The target is the ribosomal silencing factor RsfS from Spirochaetota.

Target sequence: MEKTVSLRDAAVQLGKLVQDHKGVDVVVLDVTGRNSWADYFVIATVTSGAHSRGLQKNIYEQLKALDLEIHPARRKLPDGDEWTLIDLGPVIVHLMTPMARGFYDLEKLWFGAPNLLAE

Starting minibinder sequence: NSRIEKALKRIRELLSKLEAMGVLTPRMVPTYLQAVYAIVQKAEEAKSPEEKEKYIRMLEKMVSKFEKLLREAEEAAQ

Structure prediction before any mutation:
């Protein structure tokens, strides 16, 4: 019998995986109780379209081990977008260019949500 | 109508169209929209014209982002 991972632990491990693959300024926000559609946001800065694609591939390869599922859009669009979302059900991944990360400053928008990587 | 109201109305239209075309999942729409509403609130609460303009430009940049995505989706459907 395979060991299952709690959703909170899966979000934290996903954040660490993103860090290991060179995601910059990675945060894992606990947004439970702050909306009705998601429990955790994993937010990271990516440095290029190629970096974003490689990071997404690494995430997809680890979903089963994390007890997560991809909820893909029906239409895939070209890479290079400044703010991309990955829908993993209760976990939403935000991949952003450095300019978009500084411009939108998403951590301030969810002010008060605990960052699980800050310990 | 202010620039804030125009941008918000357009963003809601764009997000609805992108979801209907399958570019955005049902969870992506409220994720973006929650950020949009927070930016609108910051623009309305801004203490200086410069701060307000910053947030309005953020909203207008989001309009441009979603318009670009819609154009790309429509071109791919051709």
């Amino acid at each position: 019998m395979e060991k299952t991972v709690s959703l909170r632990d899966a979000a934290v491990q996903l954040g660490k995986l993103v860090q290991d693959h060179k995601g910059v300024d990675v945060v894992v926000l606990d947004v439970t109780g702050r909306n009705s559609w998601a429990d955790y946001f994993v937010i990271a800065t990516v440095t290029s379209g190629a970096h974003s694609r490689g990071l997404q591939k690494n995430i997809y390869e680890q979903l089963k081990a994390l007890d997560l599922e991809i909820h893909p859009a029906r239409r895939k669009l070209p890479d290079g977008d400044e703010w991309t979302l990955i829908d993993l059900g209760p976990v939403i991944v935000h991949l952003m260019t450095p300019m978009a990360r500084g411009f939108y400053d998403l951590e301030k928008l969810w002010f008060g949500a605990p960052n699980l990587l800050a310990e | 109508n202010s620039r804030i109201e125009k941008a918000l109305k357009r963003i809601r239209e764009l997000l609805s169209k992108l979801e209907a075309m399958g570019v955005l999942t049902p969870r992506m729409v409220p994720t973006y929209l929650q950020a949009v509403y927070a930016i609108v609130q910051k623009a309305e609460e801004a203490k200086s014209p410069e701060e307000k303009e910053k947030y309005i430009r953020m909203l207008e940049k989001m309009v441009s982002k979603f318009e670009k995505l819609l154009r790309e989706a429509e071109e791919a459907a051709q």

All structures and outcomes here are computed predictions, and none has been checked by experiment.

The first mutant carries M21N and R27L. Binder Met21 makes a backbone hydrogen bond to target Arg75. Binder Arg27, on helix 2, forms a salt bridge with target Asp87 and lies against Trp37, Gly89 and Ile92. Set against its parent, the starting design, the mutant is predicted to be a far weaker binder. No reliable complex emerges. Leucine cannot pair with a carboxylate, so the missing salt bridge is a likely cause, though M21N may contribute.

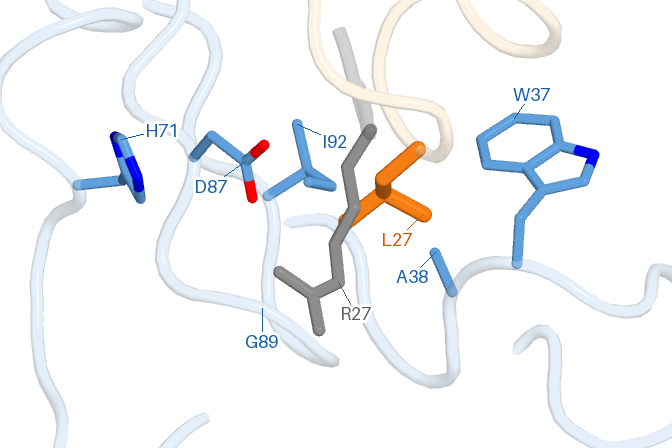
R27L near target Trp37, Asp87 and Ile92, with the old side chain gray, the new one orange and target residues blue. Each close-up shows one of several predicted models, with close polar atoms joined by dashes; the text goes by what most predictions agree on, which may be fewer bonds.

Next come M21F and A77M. Both binder positions meet target Arg75, Met21 through its backbone and Ala77 only glancingly. The binding prediction is essentially no change, and the parent stays. Phe21 keeps the hydrogen bond, as a backbone interaction allows, while Met77 settles against the same arginine without evident benefit.

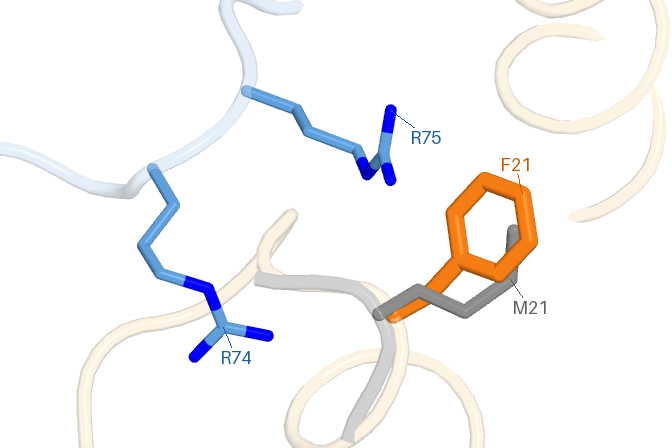
M21F beside target Arg74 and Arg75.

K61I and L69F alter helix 3, where Lys61 pairs with target Glu82 and rests on Phe103, and Leu69 grazes target Leu77 and Asp81. Next to the parent, this mutant is predicted to bind worse. Ile61 retains the Phe103 contact but has no salt bridge, and Phe69 presses on both its neighbors. Elsewhere, binder Gln34 loses its hydrogen bonds. The added packing apparently fails to repay the polar losses.

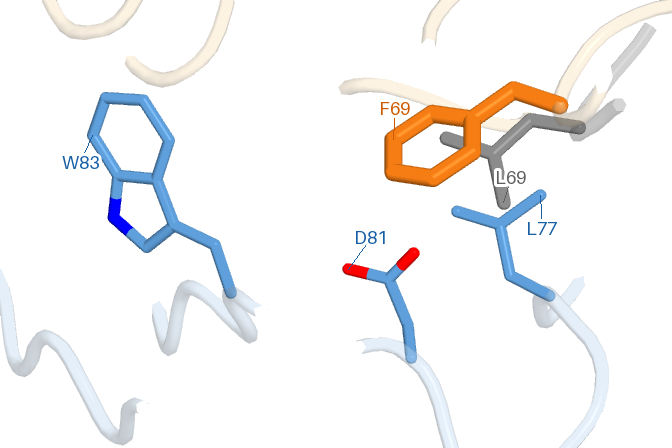
L69F with target Leu77, Asp81 and Trp83.

Now consider T25S, P30A and K65D. In the binder, Thr25 hydrogen-bonds to target Asp87 and touches Ala73, Pro30 rests on target Trp37, and Lys65 bonds to target Asp81 and the Trp83 backbone. The mutant is modelled as a weaker binder than the parent. Ser25 keeps its hydrogen bond and Ala30 still meets the tryptophan, but Asp65 loses the lysine's interactions and sits near target Glu82. Repulsion from this acidic loop is plausible, although the charge reversal is not tested alone.

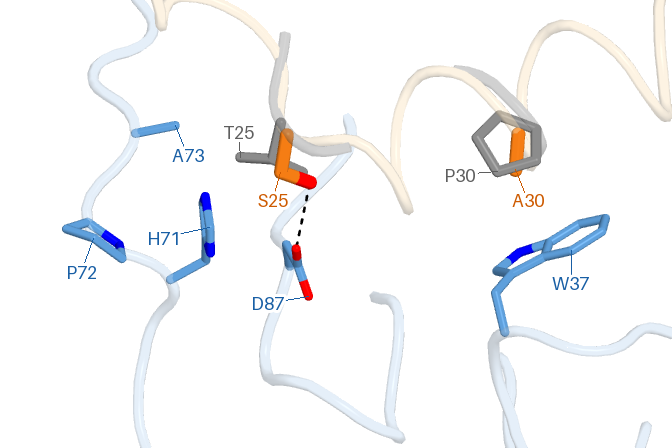
T25S and P30A near target Trp37, Ala73 and Asp87.

V23R replaces a binder loop valine that contacts target Leu77, and R27Y replaces the arginine paired with target Asp87. The computed result for the pair is a large loss of binding, with no trustworthy placement on the target. Tyrosine offers bulk and a hydroxyl but no positive charge, while Arg23 brings charge to a nonpolar contact. Either could be costly.

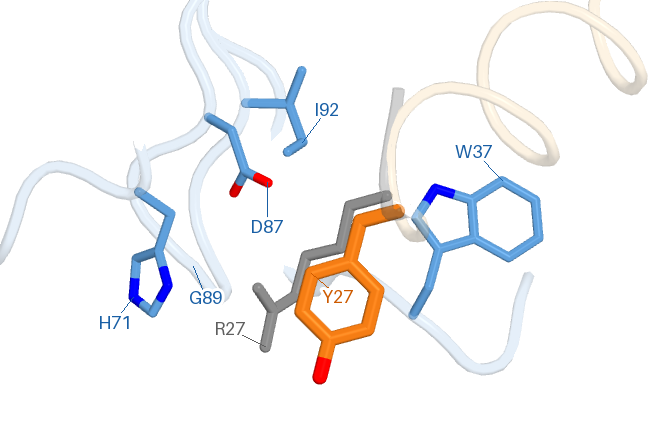
R27Y, overlaid on the parent's pose, with target Trp37, Asp87 and Ile92.

Another mutant combines V23Q, T25Y and P30F. The original residues contact target Leu77, Ala73 with Asp87, and Trp37, respectively. Compared with the parent, it is expected to bind far worse. Its contacts are too uncertain to read, but a tyrosine may not fit where the small threonine bonds to the aspartate.

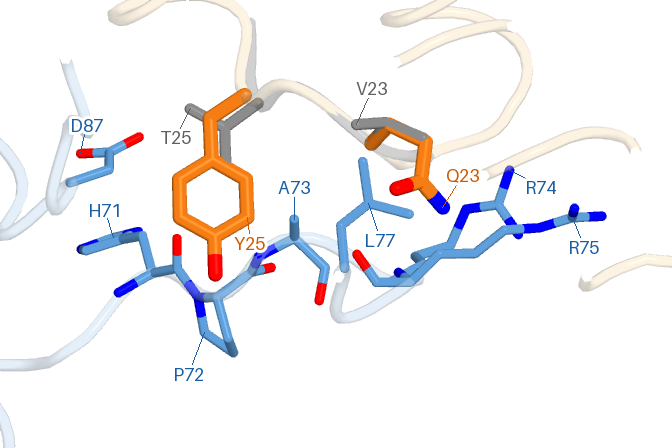
T25Y and V23Q, overlaid on the parent's pose, near target Ala73, Leu77 and Asp87.

A20P, Y32E and L69F each change a different helix. Binder Ala20 makes a backbone hydrogen bond to target Arg74, and binder Leu69 skims target Leu77 and Asp81. Binder Tyr32 lies on target Trp83 and Leu85 and bonds to the Trp83 backbone. The mutant is a far weaker predicted binder than the parent, with no dependable bound structure. Proline may distort the end of helix 1, and glutamate would put charge on a hydrophobic strand surface.

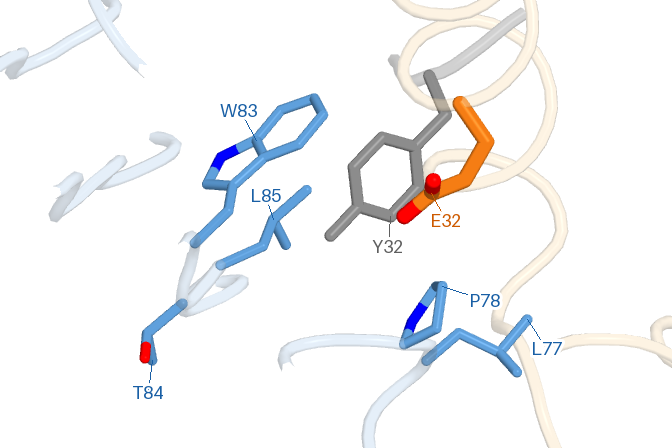
Y32E with target Trp83 and Leu85.

Take T31V with E72N. Binder Thr31 hydrogen-bonds to target Trp37 and touches Phe41 and Leu85, while binder Glu72 only brushes target Leu77 and Pro78. The prediction is a loss of binding. Val31 still meets Trp37 and Leu85 but gives up the hydrogen bond and the Phe41 contact, and Asn72 remains peripheral. Because valine is nearly threonine's shape, the missing hydroxyl is the likelier explanation.

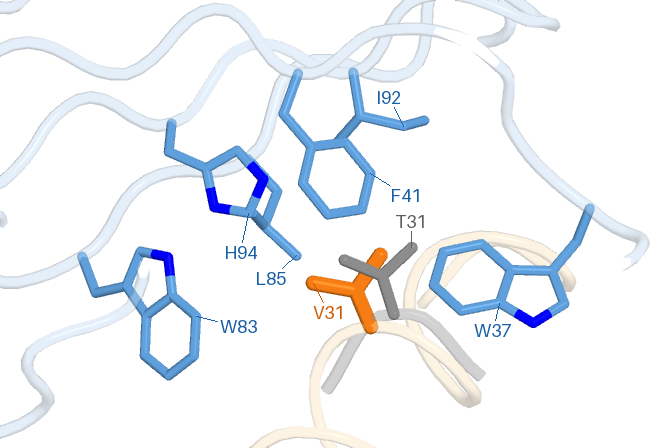
T31V among target Trp37, Phe41 and Leu85.

A20K and Q34L follow. Binder Ala20 bonds through its backbone to target Arg74, and binder Gln34 hydrogen-bonds to target Trp110 and the Arg34 backbone. In the model, this mutant binds worse than the parent. Lys20 preserves the backbone bond. Leu34 nestles against target Trp37, Phe41 and Trp110 without the glutamine's hydrogen bonds, suggesting that even this aromatic patch rewards a polar partner.

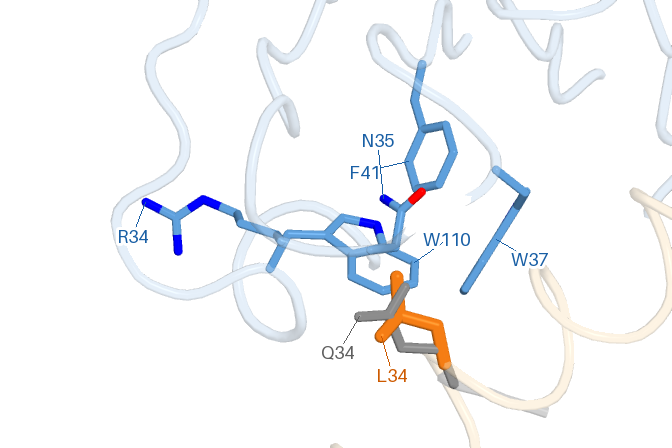
Q34L with target Arg34, Trp37, Phe41 and Trp110.

P30L and A35V both lie on helix 2, where Pro30 contacts target Trp37 and Ala35 scarcely reaches target Trp83, Leu109 and Trp110. Set against the parent, this mutant is predicted to be a stronger binder, and it becomes the new parent. Val35 now fits against those residues and target Leu106, while Leu30 stays on Trp37. Binder Gln34 trades its hydrogen bond to target Trp110 for one to Asn35. Valine probably fills a hydrophobic gap, and removing proline may steady the helix, but their contributions cannot be separated.

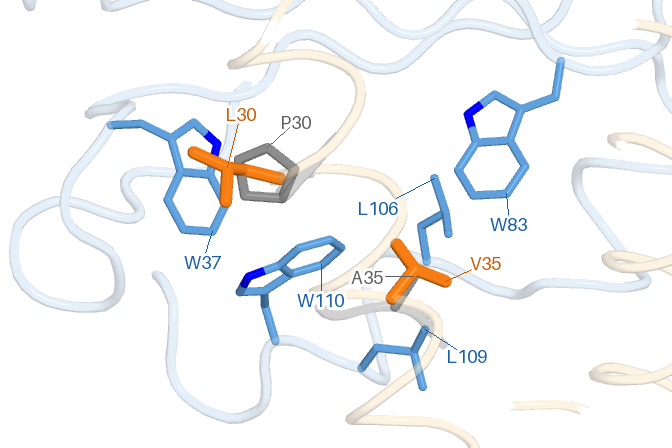
A35V and P30L with target Trp37, Trp83, Leu106, Leu109 and Trp110.

On this background come E19K, A20S and Y32M. Binder Glu19 brushes target Arg74, binder Ala20 bonds to that arginine, and binder Tyr32 covers target Trp83 and Leu85. The computed effect on binding is a loss. Lys19 has no lasting contact, and Ser20 keeps the backbone bond. Met32 covers the same surface but cannot replace tyrosine's hydrogen bond to the Trp83 backbone, and binder Met62 slips off that tryptophan. Both the ring and the hydroxyl may therefore matter.

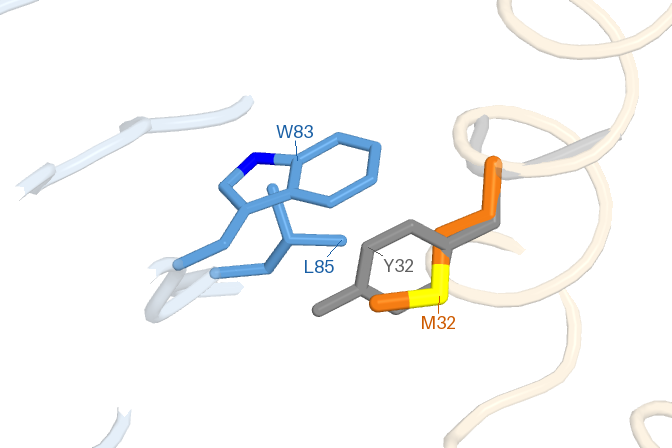
Y32M against target Trp83 and Leu85.

V23G, L24Y and T25R remodel the binder loop, in which Val23 contacts target Leu77, Leu24 grazes target Ala73, and Thr25 bonds to target Asp87. Beside the parent, the mutant is predicted to bind less well. Gly23 makes only faint contacts, and Tyr24 takes over at Leu77. Arg25 lies along target His71, Pro72 and Ala73 instead of pairing with Asp87. The lost hydrogen bond and a more flexible loop could both contribute.

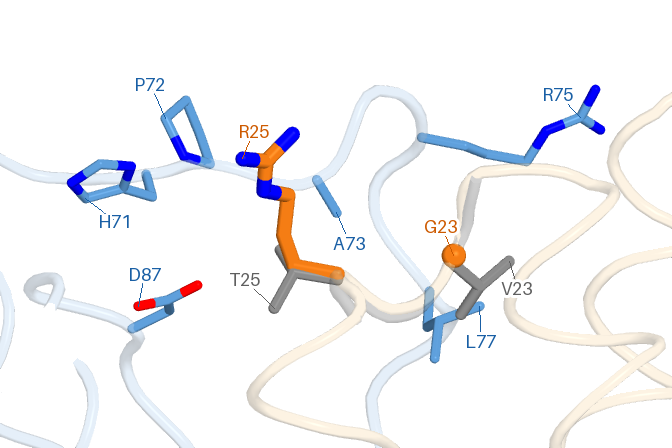
T25R and V23G near target His71, Pro72, Ala73, Leu77 and Asp87.

A20G and M28I change the alanine bonded to target Arg74 and a helix 2 methionine resting on target Leu85 and Asp87. The mutant is modelled as a roughly equivalent binder, so the parent is retained. Both new residues reproduce the old contacts. Glycine can still supply a backbone bond, and isoleucine seems an adequate hydrophobic substitute.

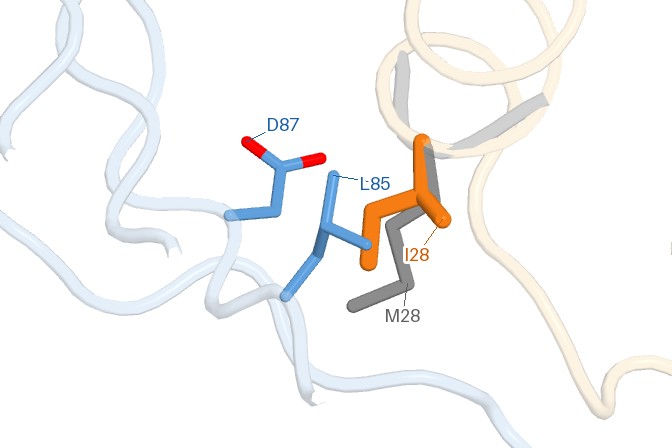
M28I beside target Leu85 and Asp87.

Now take L24K, R27K and L30Y. Binder Leu24 lightly touches target Ala73, binder Arg27 pairs with target Asp87, and binder Leu30 sits on target Trp37. The binding prediction is a large loss, and no credible complex forms. Lysine keeps the positive charge at position 27, so arginine's reach and flat guanidinium group may be what counts. The other two mutations could also be responsible.

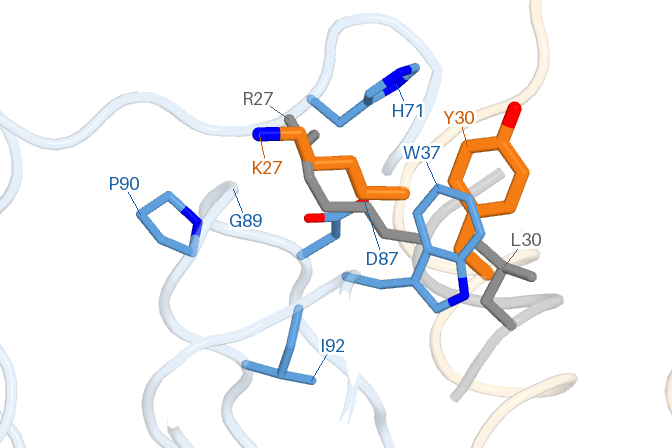
R27K and L30Y with target Trp37, Asp87 and Ile92.

R27L and Y32M return, joined by R57P. They replace the arginine at target Asp87, the tyrosine on target Trp83, and a helix 3 arginine just within reach of target Phe103. Relative to the parent, this mutant is expected to bind far worse. It cannot be placed reliably. Losing the salt bridge and hydroxyl while putting proline inside a helix offers several possible causes.

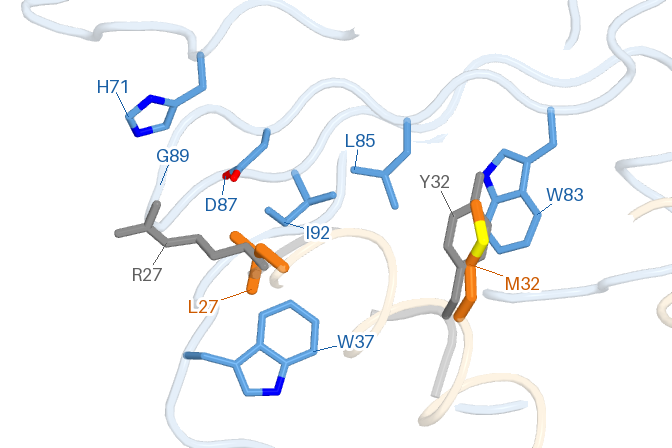
R27L and Y32M near target Trp37, Trp83, Leu85 and Asp87.

K42F, K61H and L69M change binder residues that, in the current parent, lie against target Leu109, Phe103 and Leu77, respectively. The mutant is predicted to be a stronger binder than the parent, and its mutations are kept. Phe42 spans target Lys108 and Leu109. His61 holds Phe103 and hydrogen-bonds to target Glu82, with which the parent's Lys61 no longer pairs. Met69 stays on Leu77, and binder Tyr55 gains a hydrogen bond to Lys108. Broader packing and new hydrogen bonds plausibly share the credit.

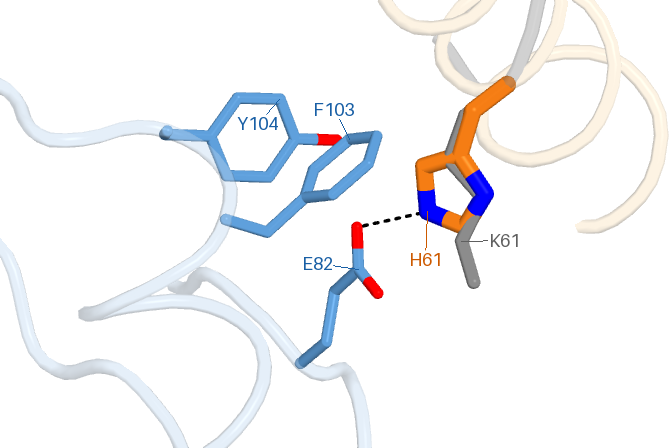
K61H with target Glu82, Phe103 and Tyr104.

The best predicted design overall carries P30L, A35V, K42F, K61H and L69M: NSRIEKALKRIRELLSKLEAMGVLTPRMVLTYLQVVYAIVQFAEEAKSPEEKEKYIRMLEHMVSKFEKMLREAEEAAQ

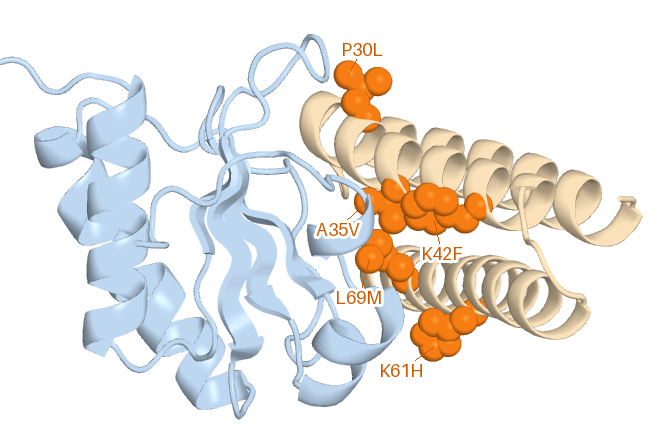
The whole final complex, with the target pale blue, the binder pale orange and side chains that differ from the start as orange spheres.

For RsfS, the predictions favor a binder that covers hydrophobic surface while keeping specific polar interactions. Binder helix 2 carries much of the interface. Its preferred polar residues are arginine at 27 for target Asp87, threonine at 31 for target Trp37, tyrosine at 32 for target Trp83, and glutamine at 34 for the target's Arg34 and Asn35. Every mutant lacking binder Arg27 is predicted to bind far worse, although each also carries other mutations.

Around these, the models favor nonpolar binder side chains: leucine at 30 together with valine at 35, methionine or isoleucine at 28, and phenylalanine at 42 in company with His61 and Met69. The binder loop does best with Val23 and a small hydrogen-bonding residue at 25, and binder Lys65 suits the target's acidic Asp81 and Glu82. Binder positions 20 and 21 act through the backbone and tolerate some variation.

The predictions argue against exchanging hydrogen bonds or salt bridges for packing alone, placing acidic residues at binder positions 32 or 65, crowding position 25, and introducing proline into helices. Since all the mutations come in groups, each single-position preference remains an inference.